# Shaping a nanobody against a Bacillota nucleotidyltransferase domain-containing protein

The target, a nucleotidyltransferase domain-containing protein from Bacillota: MKPSEILSITSDEYQNVLGKNLCGIYIHGSLAFGCFNWNKSDIDFLVVVYENLTQAQKEALIRTLLRLNQAAPPKGFEMSVVLYGDCKDFNHPTPFQLHFSNAHIKEIVGNLSKYCRTMNGTDCDLAAHFTVVKKVGIVQYGKPIGREIYAY

The starting nanobody (VHH): DVQLVESGGGLVQPGGSLRLSCAASGFAEYLNALGWFRQAPGKEREFIGAIRILGGTTYYAISERGRFTISRDNSKNTLYLQMNSLRPEDTAVYYCAATFIGIDLNEPPLDDAYWGQGTLVTVSS

Predicted starting complex, target first:
């Protein structure tokens, strides 16, 4: 399965889970730079929402990636969910609502509900990710880059 | 959490055959790959082979080609190891392993694997 097909399925499922809360889905990393390597790259994307995620929404978003990880590159996904308001008023480090990567797989499969309840925090790399999205990011779904995502 | 339970080990004569089973449960629908390892007395754990859940592609250690066959029952999340032409040096504890992370065909899946308790195979007259 190609990265574009994986991201299309992810986008369709995320639209169904999030509805009008979904501002956009933005690709960054090696796919956006045009240097993607199946064996060495993960699929990097940012999800922007208007309001806090519910517990049920967090779990649904994670389950989508767990299933799609069967078809993904060995490095899997790097996904963060952030609030739209946090994109405009960058505090460093930037808060996130949810994060998924292979580094967290054992926590996720050990207790998904606990992971979603306790997974919150800030990420000092998110400001750099926003800058990359603004410059070279690909809009998978939603509002255009530039007015909806700011670098500080 | 995922649980792996091996079965089917036992005593078998040289030249015989044996079929091992590994039942996977608990988030098993999200597994990326299942595999077999063995550990003979006094030796390091040795990779036998693995199967990707999606597409069913198998990968074997070079030394095990021809005598051992890995298969999976998709409907039961059960991994099998068919062992033929068994020799005394095949005596080992056989372990099932699972991973949620993609297999790199150049690097066996080791550090983040989940392991069963193992099943003993003894090949002796």
């Amino acid at each position: 399965m190609k990265p574009s097909e994986i991201l299309s399925i992810t986008s369709d499922e995320y639209q169904n889970v999030l509805g009008k809360n979904l501002c956009g889905i933005y690709i960054h990393g090696s796919l956006a730079f045009g240097c993607f390597n199946w064996n060495k790259s993960d699929i990097d994307f940012l999800v922007v929402v208007y309001e806090n995620l519910t517990q049920a929404q967090k779990e649904a978003l994670i389950r989508t990636l767990l299933r799609l990880n069967q078809a993904a590159p060995p490095k899997g996904f790097e996904m963060s969910v952030v609030l739209y308001g946090d994109c405009k008023d960058f505090n460093h480090p930037t808060p996130f609502q949810l994060h998924f990567s292979n580094a967290h797989i054992k926590e996720i499969v050990g207790n998904l509900s606990k992971y979603c309840r306790t997974m919150n925090g800030t990420d000092c790399d998110l400001a750099a990710h926003f800058t990359v999205v603004k410059k070279v990011g690909i809009v998978q779904y939603g509002k255009p880059i530039g007015r909806e995502i700011y670098a500080y | 959490d995922v649980q792996l339970v091996e079965s089917g080990g036992g005593l078998v004569q040289p030249g015989g055959s044996l079929r091992l089973s590994c039942a996977a449960s608990g988030f098993a629908e999200y597994l990326n790959a299942l595999g077999w390892f063995r550990q003979a007395p006094g030796k390091e754990r040795e990779f036998i082979g693995a199967i990707r859940i999606l597409g069913g592609t198998t990968y074997y250690a070079i030394s095990e080609r021809g005598r051992f066959t890995i298969s999976r029952d998709n409907s039961k999340n059960t991994l099998y190891l068919q062992m033929n032409s068994l020799r005394p040096e095949d005596t080992a504890v056989y372990y099932c392993a699972a991973t949620f992370i993609g297999i790199d065909l150049n690097e066996p899946p080791l550090d983040d694997a989940y392991w069963g308790q193992g099943t003993l195979v003894t090949v002796s007259s």

The target site is mostly helical, with one stretch running from R63 to A71 and another from N102 to L112, bordered by loop residues W38, A72 and P74. Numbering is sequential along each chain and follows no antibody scheme. Every structure and binding outcome here is computed, and none is measured.

Each round changes the parent, meaning the best design so far.

## L31->K/N32->Y/R52->S

In the binder's CDR1, the L31 backbone hydrogen-bonds to target Q70, and N32 to the backbone of target N69. R52, in CDR2, has no stable contact. Is this binder improved by changing all three?

It appears not; predicted binding worsens sharply. No reliable pose emerges, so the damage cannot be traced to any one change.

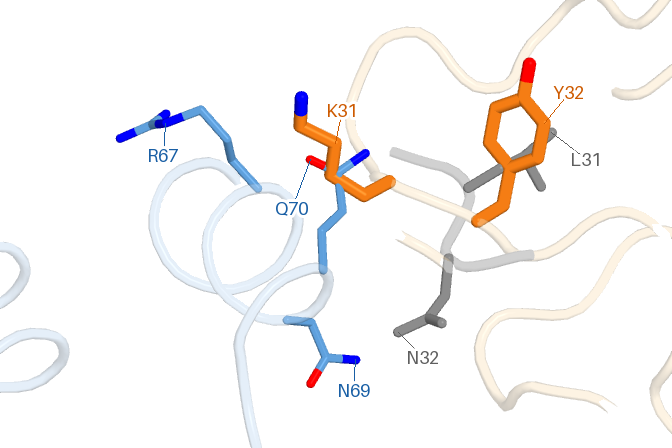
L31->K and N32->Y laid onto the parent's pose near target R67, N69 and Q70, with old side chains gray, new ones orange and target residues blue. Dashes in these pictures mark polar contacts in a single prediction; the description keeps to bonds found in a majority of the models.

## N32->A

With binder N32 hydrogen-bonded to the backbone of target N69, what would you predict for complex formation after N32->A?

Complex formation is predicted to be favored, and this variant becomes the parent. A32 rests against target Q70, and binder I101 gains contact with target P74. A small side chain may let the loops settle better, outweighing the lost bond.

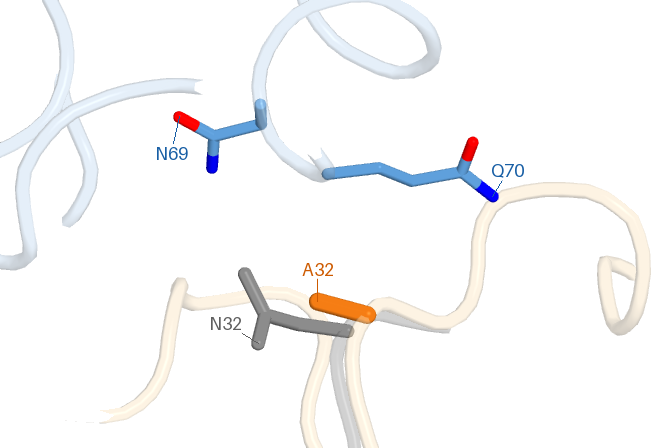
N32->A beside target N69 and Q70.

## F100->L

CDR3 residue F100 lies against target I105 and V109, its backbone bonded to target N69. Does F100->L do anything to binding at all?

Yes, it is predicted to weaken it. Leucine keeps the backbone bond and target I105 but loses V109, probably because it covers less of this hydrophobic patch than the ring does.

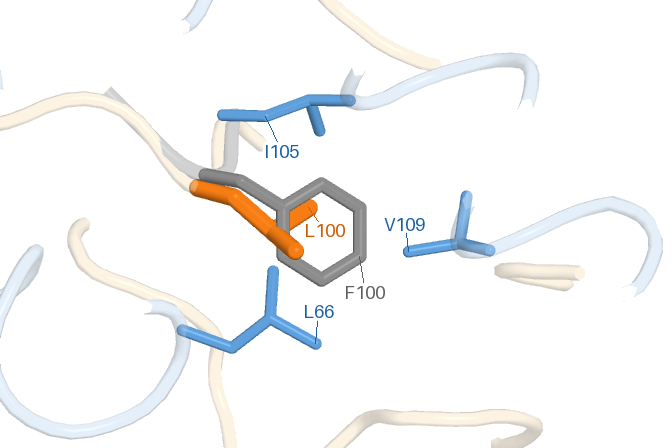
F100->L with target L66, I105 and V109.

## Y30->F/F100->V/G102->N

Binder Y30 hydrogen-bonds to target R63 and lies along R63, L66 and R67. Binder F100 covers target I105 and V109, while binder G102 grazes target N69, A72 and P74. What happens if we go with all three changes?

Predicted binding gets weaker. F30 loses target R63, V100 keeps its predecessor's partners, and the new asparagine bonds to the target backbone at Q70 and A72. Elsewhere, CDR3 gains contacts with target I105 and K106, but binder F27 leaves target L66. The missing hydroxyl or the smaller valine could be responsible, but neither is isolated.

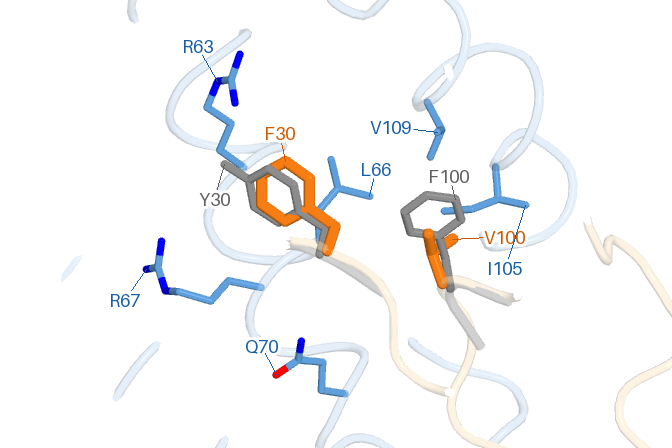
Y30->F and F100->V with target R63, L66, R67, Q70, I105 and V109.

## F27->Y

F27, in CDR1, nestles against target L66 and V109. Is the F27->Y variant an improvement over the parent?

No, it is a predicted step backward. Tyrosine holds target V109 but loses L66, suggesting that a hydroxyl fits poorly between these nonpolar side chains.

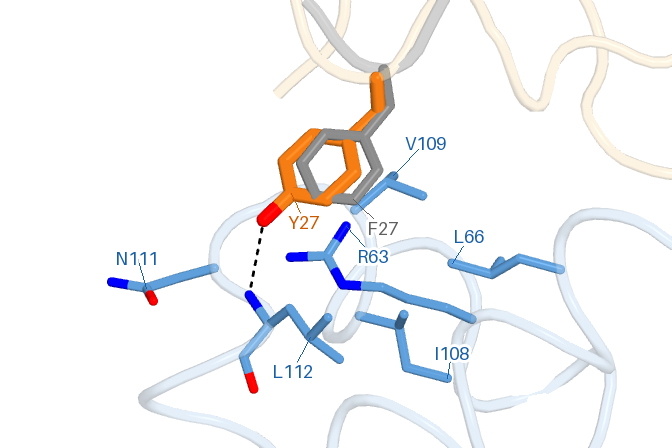
F27->Y among target L66, I108, V109 and L112.

## L31->I

Binder L31 hydrogen-bonds to target Q70 through its backbone. Is this binder improved by L31->I?

It appears not; modelled binding worsens. That bond survives, and binder G102 gains a backbone bond to target N69, but binder D1 loses its own to target V109. Branching nearer the backbone may shift the pose, though the contacts give no clear explanation.

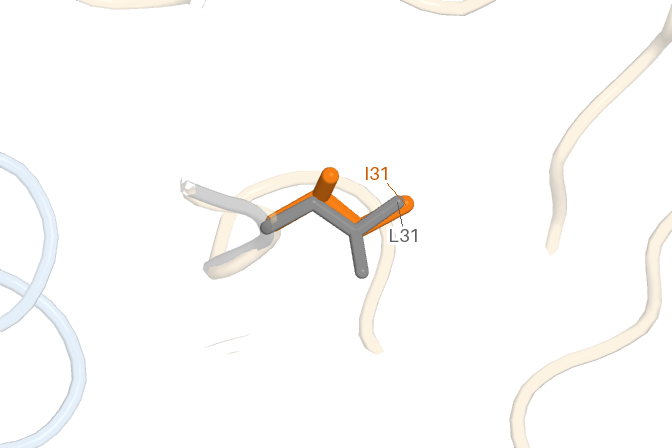
L31->I, with no target residue close enough to draw.

## Y30->W

Binder Y30 spans target R63, L66 and R67 and hydrogen-bonds to R63. How would you expect Y30->W to affect complex formation?

It is predicted to be strongly disfavored. Tryptophan touches the same residues without the hydrogen bond. Binder F27 loses target L66 and V109, and binder D1 loses its backbone bond, while CDR3 gains contacts at target I105 and K106. The larger ring seems to lever its neighbors away.

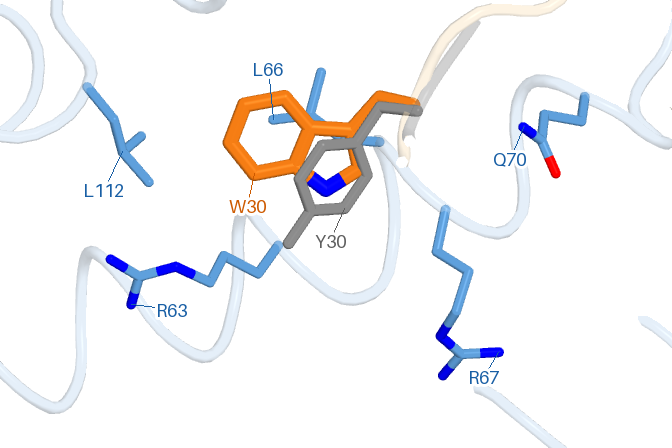
Y30->W with target R63, L66, R67, Q70 and L112.

## D111->E

D111, in CDR3, makes no lasting contact with the target. Does D111->E do anything to binding?

Not really, it is computed to be neutral, and the parent stays. Glutamate keeps the charge and likewise finds no steady partner.

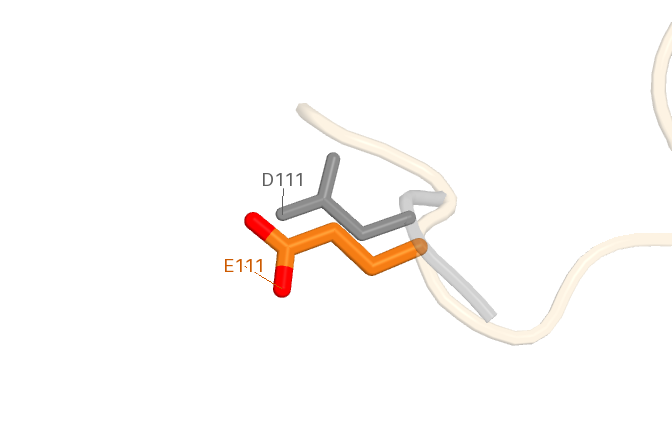
D111->E, with no target residue within drawing range.

## D104->P

CDR3 residue D104 only brushes target N39 and P74. What happens to binding if we go with D104->P?

It is predicted to get much weaker, and no dependable pose is found. Proline restricts the backbone and removes an amide hydrogen, so it may distort the loop carrying binder F100 and I101.

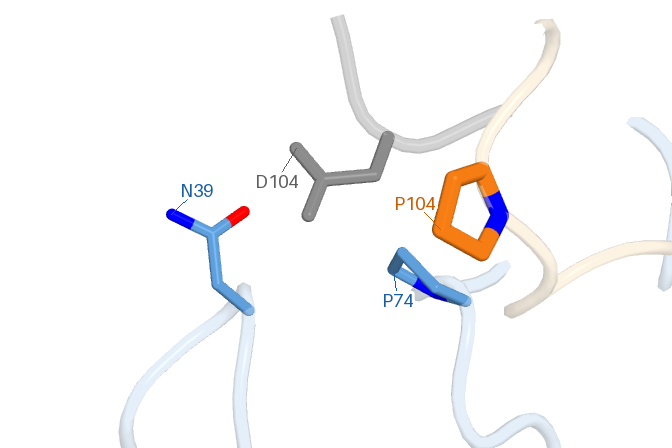
D104->P laid onto the parent's pose near target N39 and P74.

## F27->R

Binder F27 offers a nonpolar ring to target L66 and V109. Is the F27->R variant an improvement over the parent?

No, the prediction is a step backward. Arginine still touches target V109 and bonds to the target backbone at V109 and G110. CDR3 also gains contacts with target I105. However, target L66 slips out of the arginine's reach, and binder Y30 loses target R63. The new polar bonds apparently cannot repay those losses.

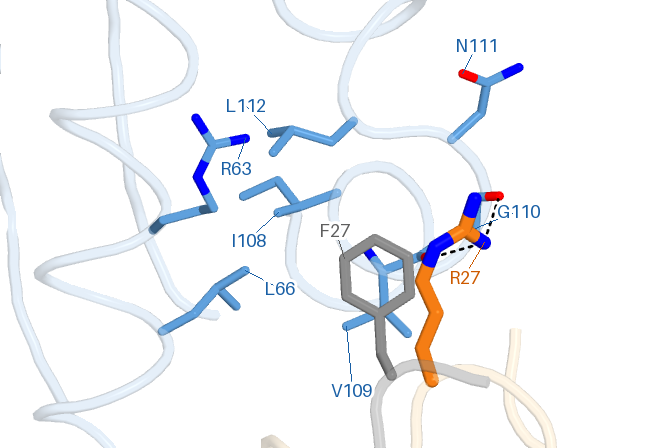
F27->R with target R63, L66, V109, G110 and L112.

## Y114->Q

Y114, at the end of CDR3, leans on target K106. Is this binder improved by Y114->Q?

It appears not; expected binding worsens. Glutamine merely skims target V109, and probably lacks the broad surface that a ring lays against this helix.

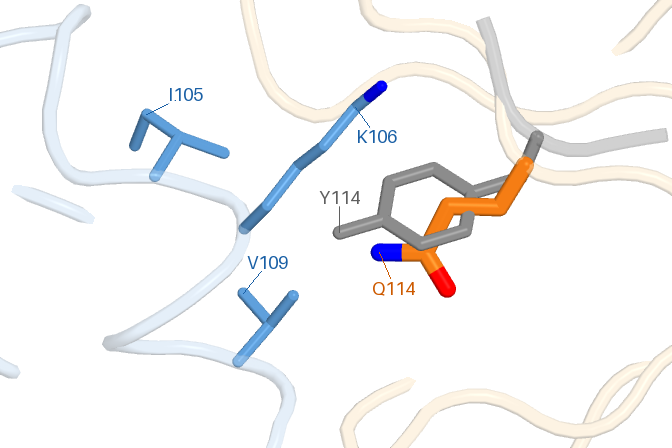
Y114->Q near target I105, K106 and V109.

## L54->H

L54, in CDR2, sits against target Q70 and A71. What is your prediction for complex formation with L54->H?

The change is predicted to leave it about the same, and is not kept. Histidine touches both residues too, suggesting that this spot tolerates some polarity.

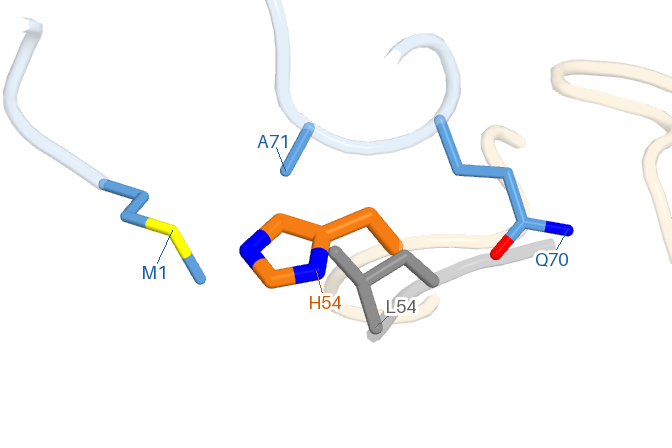
L54->H with target M1, Q70 and A71.

## R52->L

In the current parent, binder R52 makes glancing contact with target Q70. Does R52->L do anything to binding at all?

Yes, it weakens predicted binding. Leucine has no stable target contact, but so small a loss hardly explains the result. Arginine may help organize the neighboring loops.

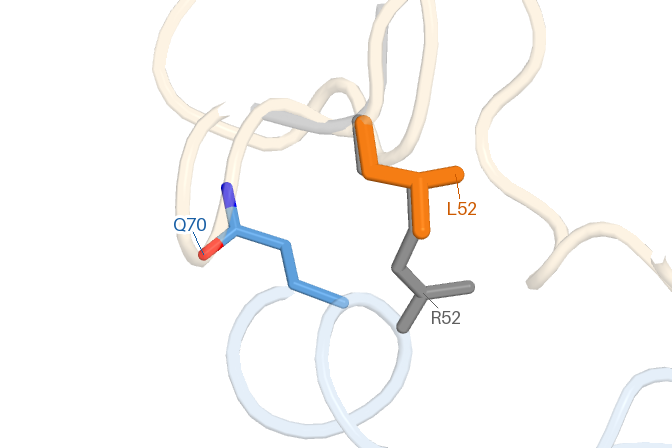
R52->L near target Q70.

## G102->N

Binder G102 lies just within reach of target N69, A72 and P74. What happens if we go with G102->N alone?

Predicted binding improves, making this the new parent. The asparagine rests on target Q70 and hydrogen-bonds to the backbone of target A72, plausibly filling space that glycine leaves empty. This suggests that the earlier combination containing it suffers from its other changes.

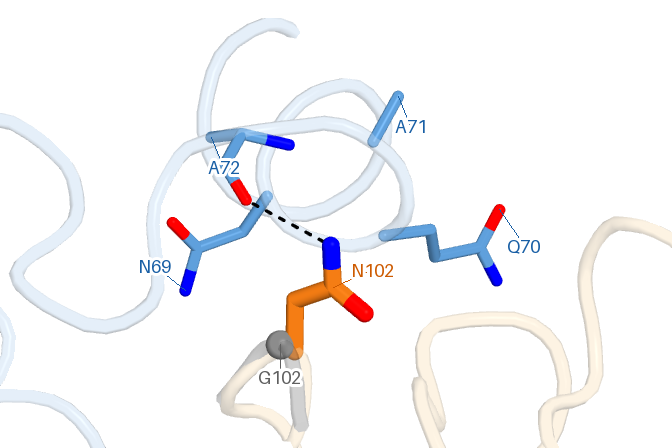
G102->N with target N69, Q70, A71 and A72.

## I103->L

I103, in CDR3, has no consistent target contact. Is the I103->L variant an improvement over the parent?

No, it is predicted to be on par, and the parent stays. Leucine also remains clear of the target, which probably makes the swap harmless.

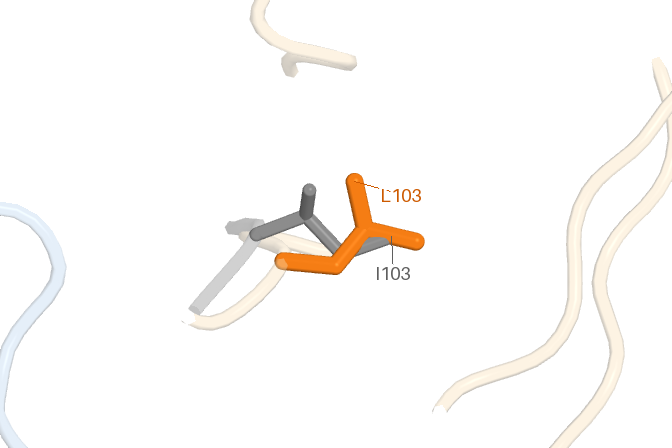
I103->L, with no target residue near enough to show.

## L31->I/I103->L/A113->L

Binder L31 bonds through its backbone to target Q70. In CDR3, I103 has no steady partner and A113 scarcely reaches target K106. Is this binder improved by changing them together?

It appears so; predicted binding strengthens, and all three changes enter the parent. I31 keeps the backbone bond, neither new leucine steadily touches the target, and binder I101 gains target I105.

The cause may be an indirect adjustment of the loops. Alone, L31->I hurts an earlier parent and I103->L is neutral, while A113->L is untested by itself, so no single change can take the credit.

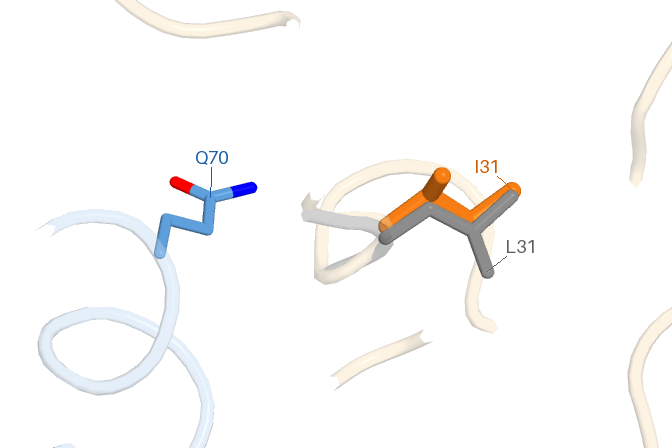
L31->I beside target Q70.

## E29->D/Y30->H/I101->R

Binder E29 bonds through its backbone to target Q70, binder Y30 holds target R63, L66 and R67, and binder I101 touches target P74, N102 and I105. How should these three changes affect complex formation?

It is predicted to be strongly disfavored. D29 keeps the backbone bond, but H30 loses target R63. R101 bonds to the backbone of target P74 and retains target N102 while losing I105. New contacts from binder V2, L103 and L113 do not compensate. The losses at binder positions 30 and 101 are plausible causes, though they cannot be separated.

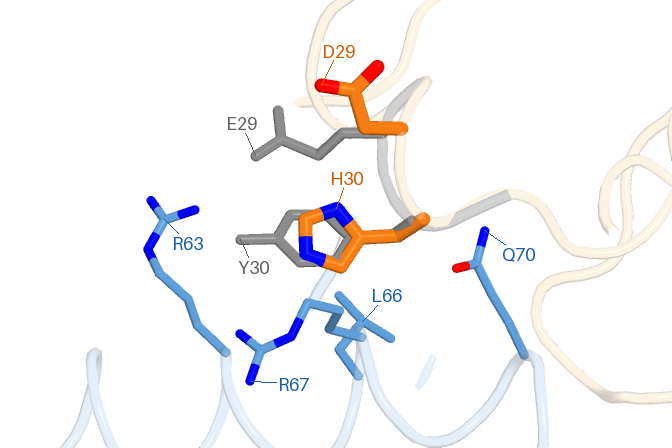
Y30->H and E29->D with target R63, L66, R67 and Q70.

## D111->E

Binder D111 still lacks a steady target contact. Does D111->E do anything in this parent?

Not really, it is again predicted to be neutral and is left out. The longer side chain just grazes target K106, apparently too lightly to matter.

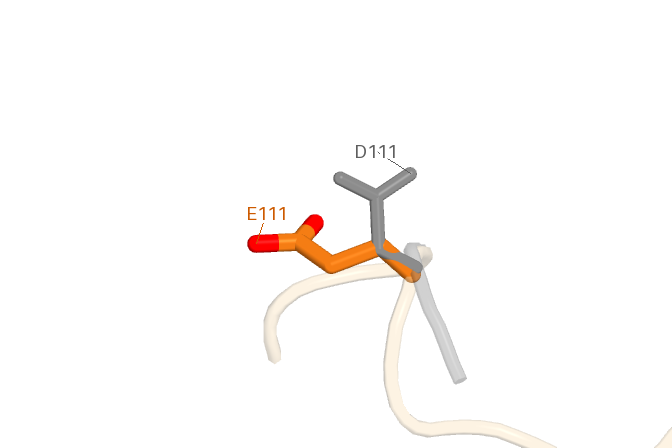
D111->E, with no target residue close enough to appear.

## What does this target want from a binder?

The best design carries L31->I/N32->A/G102->N/I103->L/A113->L. It is predicted to bind far better than the start, with a confidently modelled interface.

Its sequence: DVQLVESGGGLVQPGGSLRLSCAASGFAEYIAALGWFRQAPGKEREFIGAIRILGGTTYYAISERGRFTISRDNSKNTLYLQMNSLRPEDTAVYYCAATFINLDLNEPPLDDLYWGQGTLVTVSS

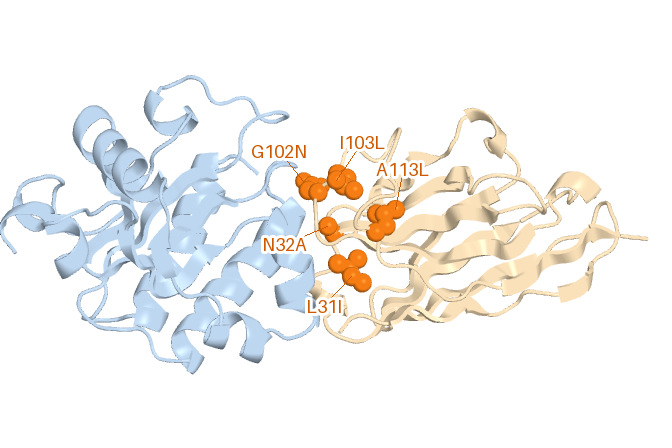
The whole final complex, with the target pale blue, the binder pale orange and side chains that differ from the start as orange spheres.

The predictions favor nonpolar cover over the target's hydrophobic helical surface. Binder F27 meets target L66, V109 and L112, binder F100 meets target I105 and V109, and binder I101 meets target P74, N102 and I105. Binder Y114 ends up against target V109, which also shares a backbone bond with binder D1. At binder position 30, tyrosine is preferred: every replacement tried loses the hydrogen bond to target R63, although only tryptophan is tested alone.

Around target N69 to A72, the predictions favor a close fit, with backbone hydrogen bonds from binder positions 29, 31 and 100. Here the binder benefits from a small alanine at 32 and an asparagine at 102 that reaches the target backbone, while position 54 accepts leucine or histidine.

On the binder, the predictions argue against polar groups at 27, extra bulk at 30, removing the rings at 100 or 114, leucine at 52 and proline at 104. Those last two positions hardly touch the target, so sparse contact does not guarantee that a residue is free to change.